# Designing an antibody Fv against a PTS EIIB type-3 domain-containing protein

Target, from Bacilli: MNPEEEKRILFICTAGITSGILVKNVQKAAEERGVVIHVYSAPAIIAEQILQNQEIDGLMIGPQSEYEVARLKDFLNVKGIPYKLIRKEDYETFDGEAVLTDILHFFE

Starting design, numbered sequentially along each chain: VH: EVQLVESGGGLVQPGGSLRLSCAASGFTVKEYTMSWVRQAPGKGLEWVATIGVIGNRKYYLDSVKGRFTISRDSSKNTLYLQMNSLRAEDTAVYYCAPDSKYGFKYWGQGTLVTVSS VL: DIQMTQSPSSLSASVGDRVTITCKASQNINDRVAWYQQKPGKAPKTLIYLATNLETGVPSRFSGSGSGTDFTLTISSLQPEDFATYFCLQHYSTPLTFGQGTKVEIK

Backbone model:
């Protein structure tokens, strides 16, 4: 309800319709709970450019993009950006509720 | 099934204190933005307080700021409203409700607070 | 703070009448308006969310319109169960504010 308090959550996933469905389900779950976040995805190949050029409050990483964690870890830790690898089961079932619960832990 | 049960209302003198409880089932209170809304007898609806999910941010109606505290206990799945320094104008039925982009979808039955000498 | 001015404060109508209730916001609140129905001794019930969307289970004779500052709740053909008090809510920003209510009574 106060837009200036919106948290921005980036998903880095293998490109495709699958990541779009999960992101939409996470955003829908947030809206139903009154959680003020903006969730979107990008391919892992451009994730570093986004993280350098935009303010991101949390990062979710698709299970197929696990190797990107090692490459980004030092940058994320220096910037203080919390991150988590999405559980394979949650990714494969498009479980927006479970993924939102993980996102909320970033801000506890 | 979503259920909300308010309790803790009663008769209290001006300057007194009460703690309202809202026991919730069918959802996890800590994962939802929660609000208190009140209605004085024969009057309209008035928003009182909100507790958000991220950072547990709290928002209050100006006339209750400093006197009322919204909080929750995750282990009991319960929302609270601690009301101190009560005044006659705080007399109302108090409702709790999850608060979302879509407004207040679910409401409890309310609990009556009467502040009278 | 955003003020919601609701009108009329009361009206008398017969079964079958078309009823129109308005809310005016003191500033642009986009579509962040909800409409509620309240019967004596009961908690409010959601009719309309985001200005125009009908809540699940609400009869299609109810509709909402407007955006920005001027919002309308319409009951196309009033039924006996529709005699109640109606409120608008802005949920654009805190403090959240309700209109003062419209009591719809039997003529």
């Amino acid at each position: 309800m106060n837009p200036e308090e919106e948290k921005r959550i980036l998903f880095i996933c293998t490109a495709g319709i699958t990541s779009g469905i999960l992101v939409k389900n996470v955003q829908k779950a947030a809206e139903e709970r009154g959680v003020v976040i903006h969730v979107y995805s990008a391919p892992a190949i451009i994730a570093e450019q986004i993280l350098q050029n935009q303010e991101i409050d949390g990062l979710m990483i698709g299970p197929q993009s696990e190797y990107e964690v090692a490459r980004l870890k030092d940058f994320l830790n220096v910037k203080g950006i919390p991150y988590k690898l999405i559980r394979k089961e949650d990714y494969e079932t498009f479980d927006g509720e479970a993924v939102l619960t993980d996102i909320l832990h970033f801000f506890e | 099934e979503v259920q909300l049960v308010e309790s803790g209302g009663g008769l209290v003198q001006p300057g007194g204190s009460l703690r309202l409880s809202c026991a919730a089932s069918g959802f996890t209170v800590k994962e939802y933005t929660m609000s208190w809304v009140r209605q004085a007898p024969g009057k309209g609806l008035e928003w009182v307080a909100t507790i958000g999910v991220i950072g547990n941010r709290k928002y209050y109606l100006d006339s209750v700021k400093g006197r009322f505290t919204i909080s929750r206990d995750s282990s009991k799945n319960t929302l609270y409203l601690q009301m101190n320094s009560l005044r006659a104008e705080d007399t109302a039925v108090y409702y709790c409700a999850p608060d979302s982009k879509y407004g207040f979808k679910y409401w409890g039955q309310g609990t009556l607070v009467t502040v009278s000498s | 703070d955003i003020q919601m001015t609701q009108s009329p404060s009361s009206l008398s109508a017969s079964v079958g009448d078309r009823v129109t209730i308005t809310c005016k916001a003191s500033q642009n609140i986009n579509d962040r308006v909800a409409w509620y129905q309240q019967k004596p001794g009961k908690a409010p019930k959601t009719l309309i969310y985001l200005a125009t969307n009908l809540e699940t289970g609400v009869p299609s004779r109810f509709s909402g319109s407007g955006s920005g500052t001027d919002f309308t709740l319409t009951i196309s053909s009033l039924q006996p169960e529709d005699f109640a008090t109606y409120f608008c809510l802005q949920h654009y920003s805190t403090p959240l504010t309700f209109g003062q209510g419209t009591k719809v009574e039997i003529k």

All structures and outcomes here are computed predictions, not measurements.

## CDR-H1 and neighboring loops

Problem: In step 1, how do VH Tyr32Met and VH Val53Ile alter the predicted interaction?

Solution: It is greatly diminished. VH Tyr32 rested against target Arg33, and VH Val53 against target Val35 and Leu104. The variant has no reliable pose, so neither edit can be singled out.

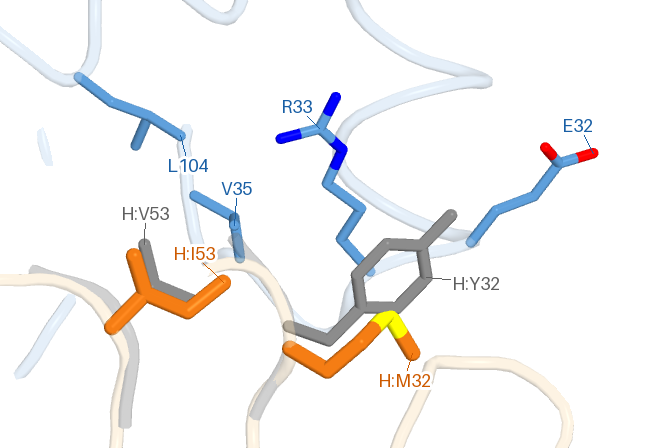
VH Tyr32Met and Val53Ile near target Arg33, Val35 and Leu104, with old side chains gray, new ones orange and target residues blue. Throughout, dashed lines are the polar contacts of just the one model drawn; the discussion ignores those that don't recur across predictions.

Problem: Do VH Glu31Thr and VH Ile54Leu make a better binder in step 2?

Solution: No, a worse one is predicted. VH Thr31 trades a salt bridge to target Arg33 for a hydrogen bond and reaches target Leu104. VH Leu54 keeps isoleucine's partners, target Lys7, Val35 and Phe107. Lost charge pairing or altered shape could be responsible.

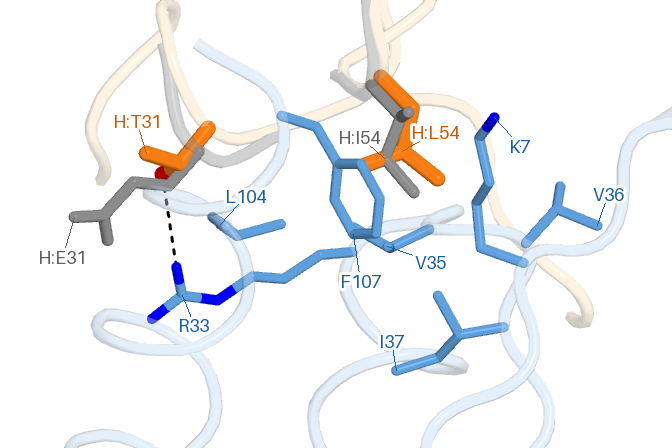
VH Glu31Thr and Ile54Leu near target Lys7, Arg33, Val35 and Phe107.

Problem: Does step 3, VH Tyr32Ser with VL Leu96Tyr, help or harm predicted binding?

Solution: It harms it badly. The small VH Ser32 scarcely reaches target Arg33, probably a costly loss. VL Tyr96 replaces packing on target Met1 with a hydrogen bond to its backbone, and VH Arg57 ends up near the like-charged target Lys7.

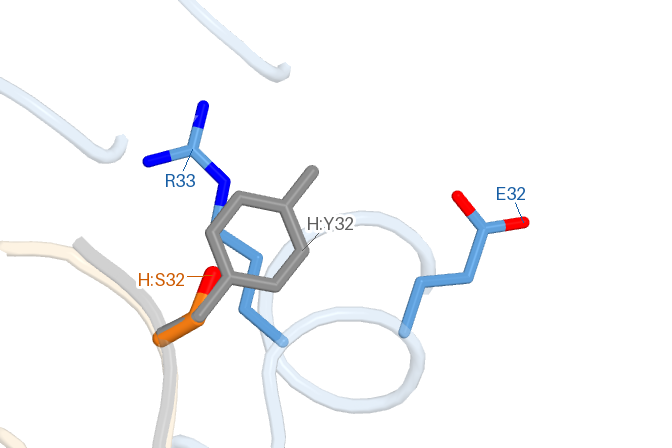
VH Tyr32Ser near target Glu32 and Arg33.

Problem: If step 4's variant, VH Asp99Gln with VL Leu96Phe, were built, would it beat the incumbent?

Solution: Probably not; they are predicted to be about even. Both positions give up packing on target Met1, and VH Gln99 only grazes target Arg33 and Gly34. Those Met1 contacts seem dispensable.

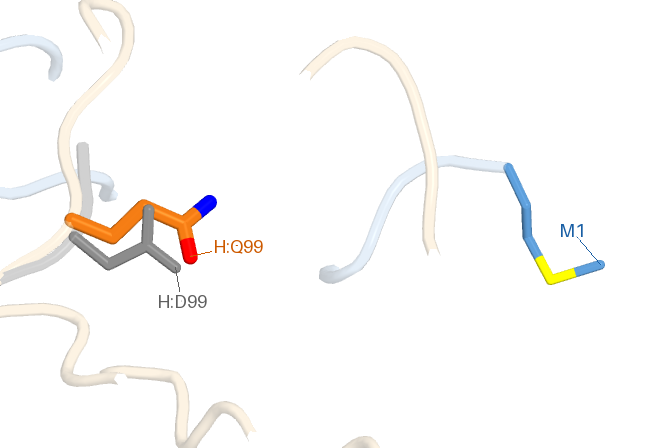
VH Asp99Gln near target Met1.

Problem: Is binding impaired by step 5, VH Thr33Ile with VH Tyr59Ile?

Solution: Yes, severely in the model, which finds no dependable pose. VH Thr33 hydrogen-bonded to the backbone of target Arg33 and Gly34, and VH Tyr59 to target Glu5. Isoleucine has no hydroxyl and may crowd the close backbone pairing.

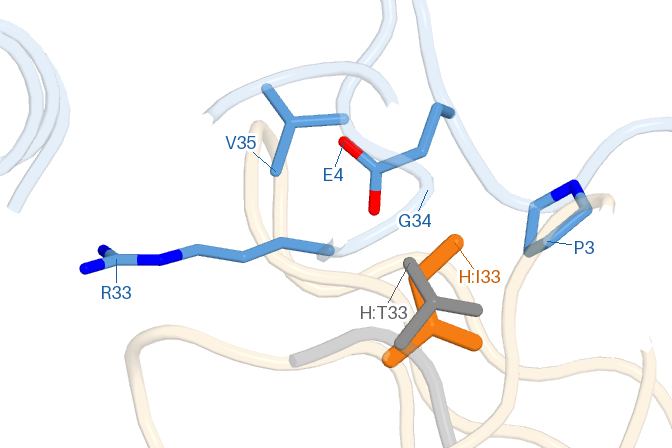
VH Thr33Ile near target Arg33, Gly34 and Val35.

## The heavy-chain loops together

Problem: With VH Glu31Tyr and VH Lys101Tyr in step 6, does the binder become less sticky?

Solution: No, it is predicted to be stickier, and both edits enter the incumbent. Each removes a salt bridge. VH Tyr31 now lies against target Arg33 and Thr101, while VH Tyr101 retains the packing and backbone hydrogen bond with target Glu31. VH Ile54 also reaches target Leu104. Rings may serve as well as charges against these long side chains.

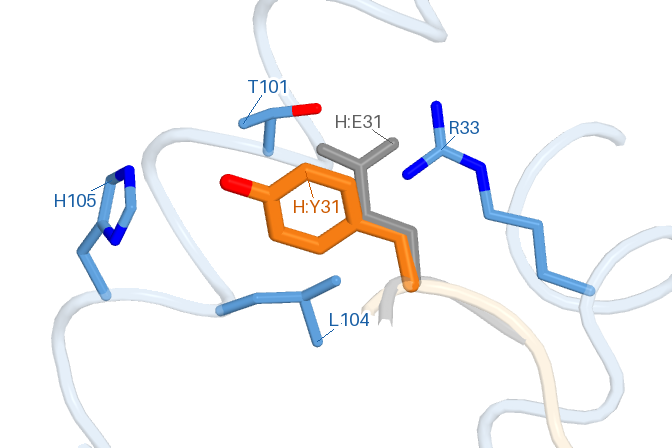
VH Glu31Tyr near target Arg33 and Thr101.

Problem: How does step 7, VH Gly55Arg with VH Asp99Leu, alter the interaction?

Solution: The predicted interaction is enhanced, and both edits are carried forward. Where glycine hardly met target Phe107, VH Arg55 packs against it and hydrogen-bonds to its backbone. VH Leu99 gives target Met1 a hydrophobic partner in place of an aspartate that had become only a glancing contact. These gains apparently outweigh lost packing between VH Ile54 and target Leu104, and between VH Tyr102 and target Glu32.

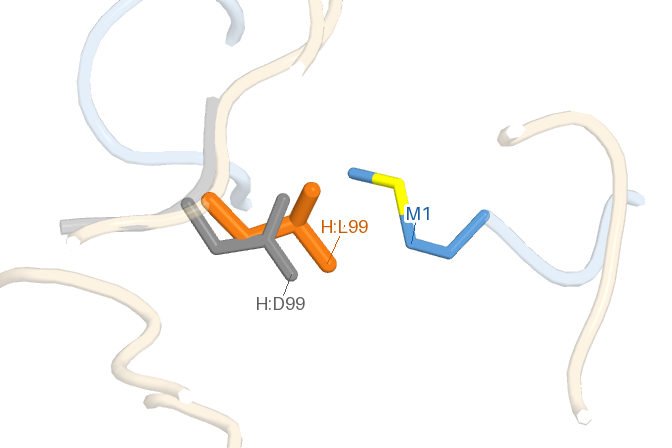
VH Asp99Leu near target Met1.

Problem: Do VH Ile54Tyr and VH Tyr59Asn make a better binder in step 8?

Solution: No, it is predicted to be much the same. VH Tyr54 keeps the old contacts and adds packing and a hydrogen bond to the backbone of target Val36. The shorter VH Asn59 lets go of target Glu5, and VH Leu99 leaves target Met1. Gains and losses may cancel, and the incumbent stands.

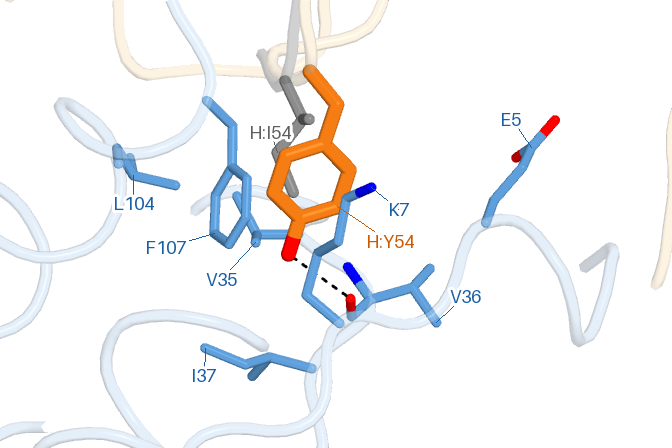
VH Ile54Tyr near target Lys7, Val35, Val36 and Phe107.

## CDR-H3 and the target's Glu31

Problem: Does step 9, VH Tyr32Ser with VH Tyr102Arg, help or harm?

Solution: It harms predicted binding greatly. VH Ser32 again falls short of target Arg33. VH Tyr102 packed against and hydrogen-bonded to target Glu31, whereas arginine finds no stable partner despite its complementary charge.

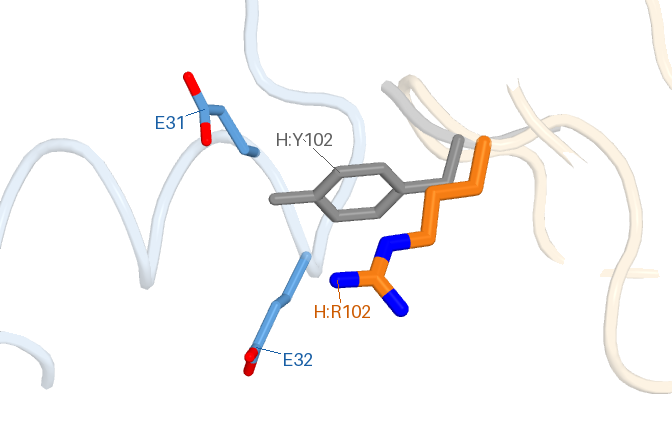
VH Tyr102Arg near target Glu31 and Glu32.

Problem: Would step 10's variant, VH Tyr101Phe with VH Tyr102Leu, beat the incumbent?

Solution: Probably not; it is predicted to fall short. VH Phe101 keeps its hold on target Glu31 and adds target Met1, Gly34, Val35 and Val36, but VH Leu102 disengages. VH Arg55 and Arg57 form new salt bridges to target Glu5 and Glu4, while the bond from VH Tyr59 to Glu5 and the packing of VH Arg55 on target Phe107 disappear. Extra contacts need not mean a better fit.

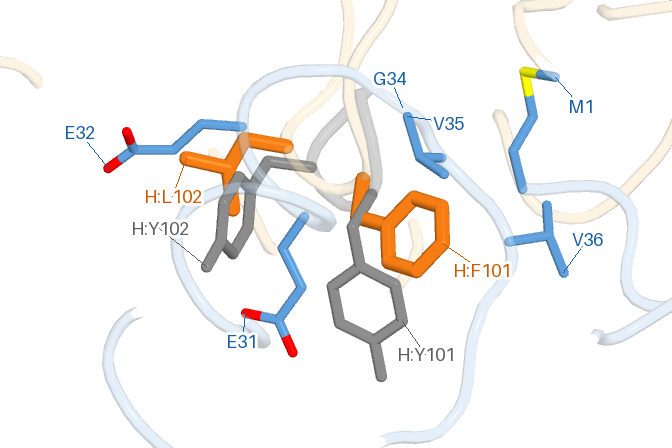
VH Tyr101Phe and Tyr102Leu near target Met1, Glu31 and Val35.

## CDR-H2 and its flanking loops

Problem: Is binding impaired by step 11, VH Ile54Leu with VH Arg55Ser?

Solution: Yes, in the prediction. VH Leu54 adds target Leu104, but VH Ser55 loses target Phe107, presumably for lack of reach. VH Tyr59 loses its bond to target Glu5, and VH Leu99 its packing on target Met1.

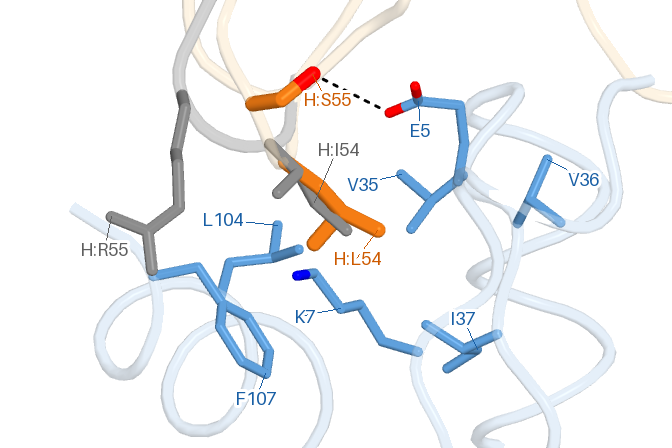
VH Ile54Leu and Arg55Ser near target Glu5, Leu104 and Phe107.

Problem: With VH Val53Gln and VH Arg55Gly in step 12, does the binder become less sticky?

Solution: Yes, far less by prediction, with no trustworthy pose. Earlier designs docked with VH Gly55, so suspicion falls on the longer, polar VH Gln53 facing the hydrophobic target Val35 and Leu104.

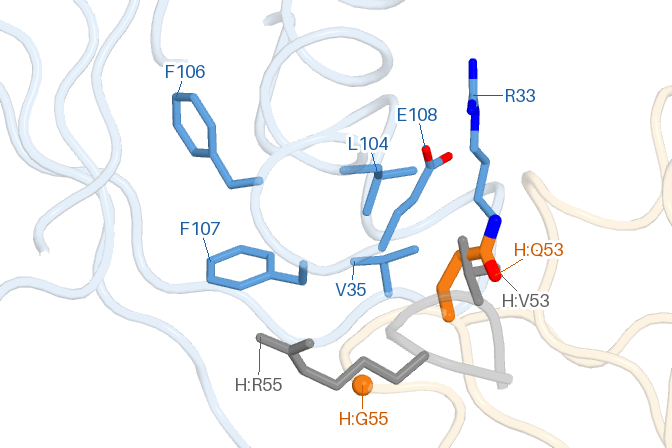
VH Val53Gln and Arg55Gly near target Val35, Leu104 and Phe107.

Problem: How does step 13, VH Tyr31Gly with VH Leu99Ser, alter the interaction?

Solution: The predicted interaction is essentially unaltered, and the incumbent stays. VH position 31 loses its packing on target Arg33 and Thr101, and VH position 99 its packing on target Met1, while VH Tyr102 regains target Glu32. Neither large side chain appears essential, although both arrived in successful steps.

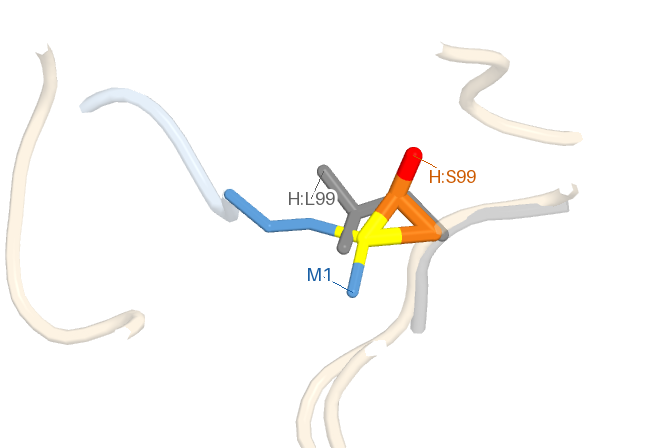
VH Leu99Ser near target Met1.

## Around the target's N-terminus

Problem: Do VH Tyr102Ile and VL Tyr92Gln make a better binder in step 14?

Solution: No, a much worse one is predicted. VH Ile102 abandons target Glu31, and VL Gln92 loses the ring's packing on target Pro3. VH Tyr101 picks up target Glu32, but VH Arg55 stops packing on target Phe107 and VH Tyr59 loses its bond to target Glu5.

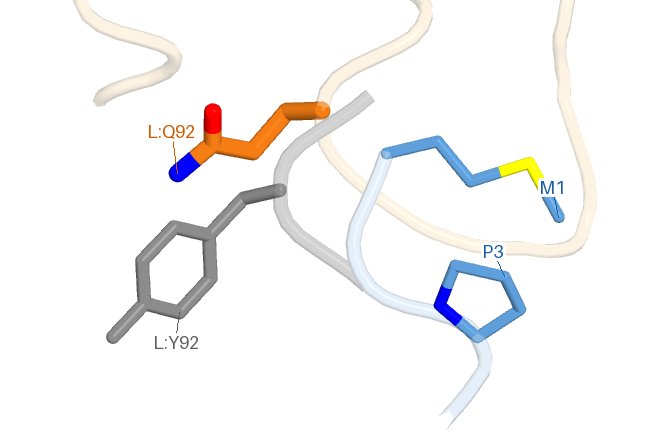
VL Tyr92Gln near target Met1 and Pro3.

Problem: Does step 15, VH Thr33Leu with VH Tyr101Asn, help or harm?

Solution: It does great predicted harm, leaving no credible pose. Both original residues paired backbone to backbone with the target, VH Thr33 with Arg33 and VH Tyr101 with Glu31. Either edit could disturb that arrangement.

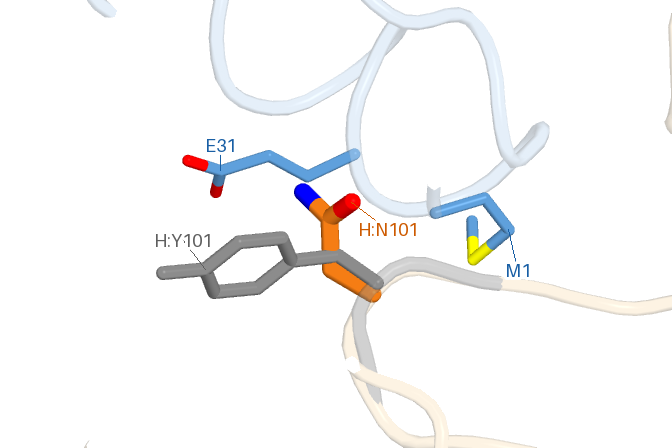
VH Tyr101Asn, laid onto the incumbent's pose, near target Met1 and Glu31.

Problem: Would step 16's variant, VH Arg57Lys with VH Tyr59His, beat the incumbent?

Solution: Most likely, yes; predicted binding improves and both edits are kept. VH Lys57 still lies against target Glu5, though without the salt bridge. VH His59 hydrogen-bonds to target Asn2 as well as Glu5, so its two ring nitrogens may suit this polar stretch.

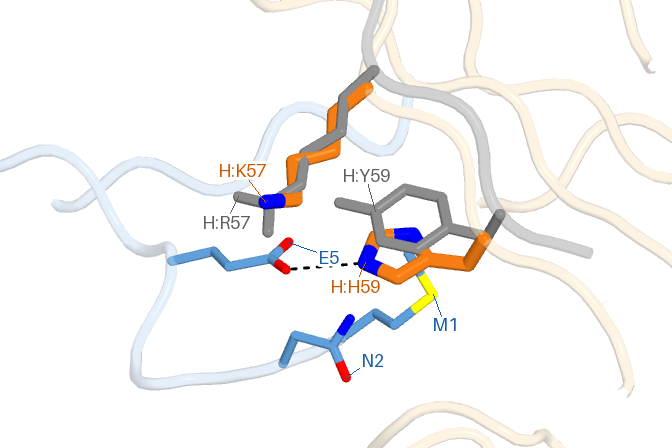
VH Arg57Lys and Tyr59His near target Asn2 and Glu5.

## What the target wants

The best design carries VH Glu31Tyr, Gly55Arg, Arg57Lys, Tyr59His, Asp99Leu and Lys101Tyr. It has a confidently modelled interface and is predicted to bind far better than the start.

Final design: VH: EVQLVESGGGLVQPGGSLRLSCAASGFTVKYYTMSWVRQAPGKGLEWVATIGVIRNKKHYLDSVKGRFTISRDSSKNTLYLQMNSLRAEDTAVYYCAPLSYYGFKYWGQGTLVTVSS VL: DIQMTQSPSSLSASVGDRVTITCKASQNINDRVAWYQQKPGKAPKTLIYLATNLETGVPSRFSGSGSGTDFTLTISSLQPEDFATYFCLQHYSTPLTFGQGTKVEIK

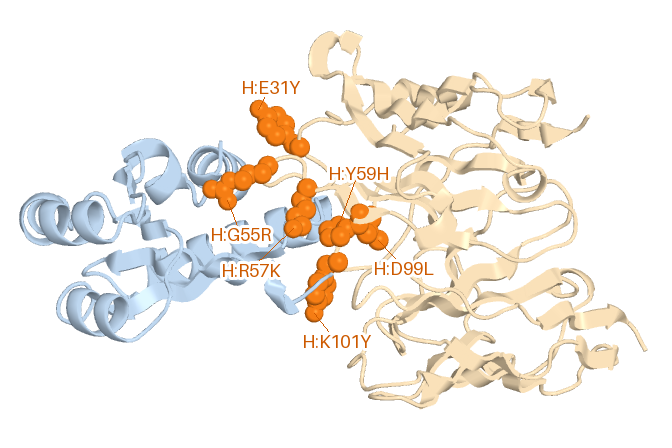
The final complex, with the target pale blue, the binder pale orange and the changed side chains as orange spheres.

Because edits came in pairs, individual preferences are inferences. Around target Glu31 to Gly34, the predictions favor tyrosines at VH 32, 101 and 102 and a small, polar threonine at VH 33, with backbone pairing preserved. The hydrophobic patch of target Val35, Leu104 and Phe107 suits valine at VH 53 and isoleucine, or perhaps tyrosine, at VH 54, with a long arginine at VH 55 reaching Phe107. At the target's N-terminus, they favor VH His59 and Lys57 beside Glu5, VL Tyr92 against Pro3, and VL Thr94 bonding to Asn2.

VH 31 and 99 look tolerant, and salt bridges seem optional. The predictions argue against shrinking VH Tyr32, replacing VH Tyr102 with an aliphatic or charged residue, enlarging VH Thr33 or Val53, and putting leucine at VH 54.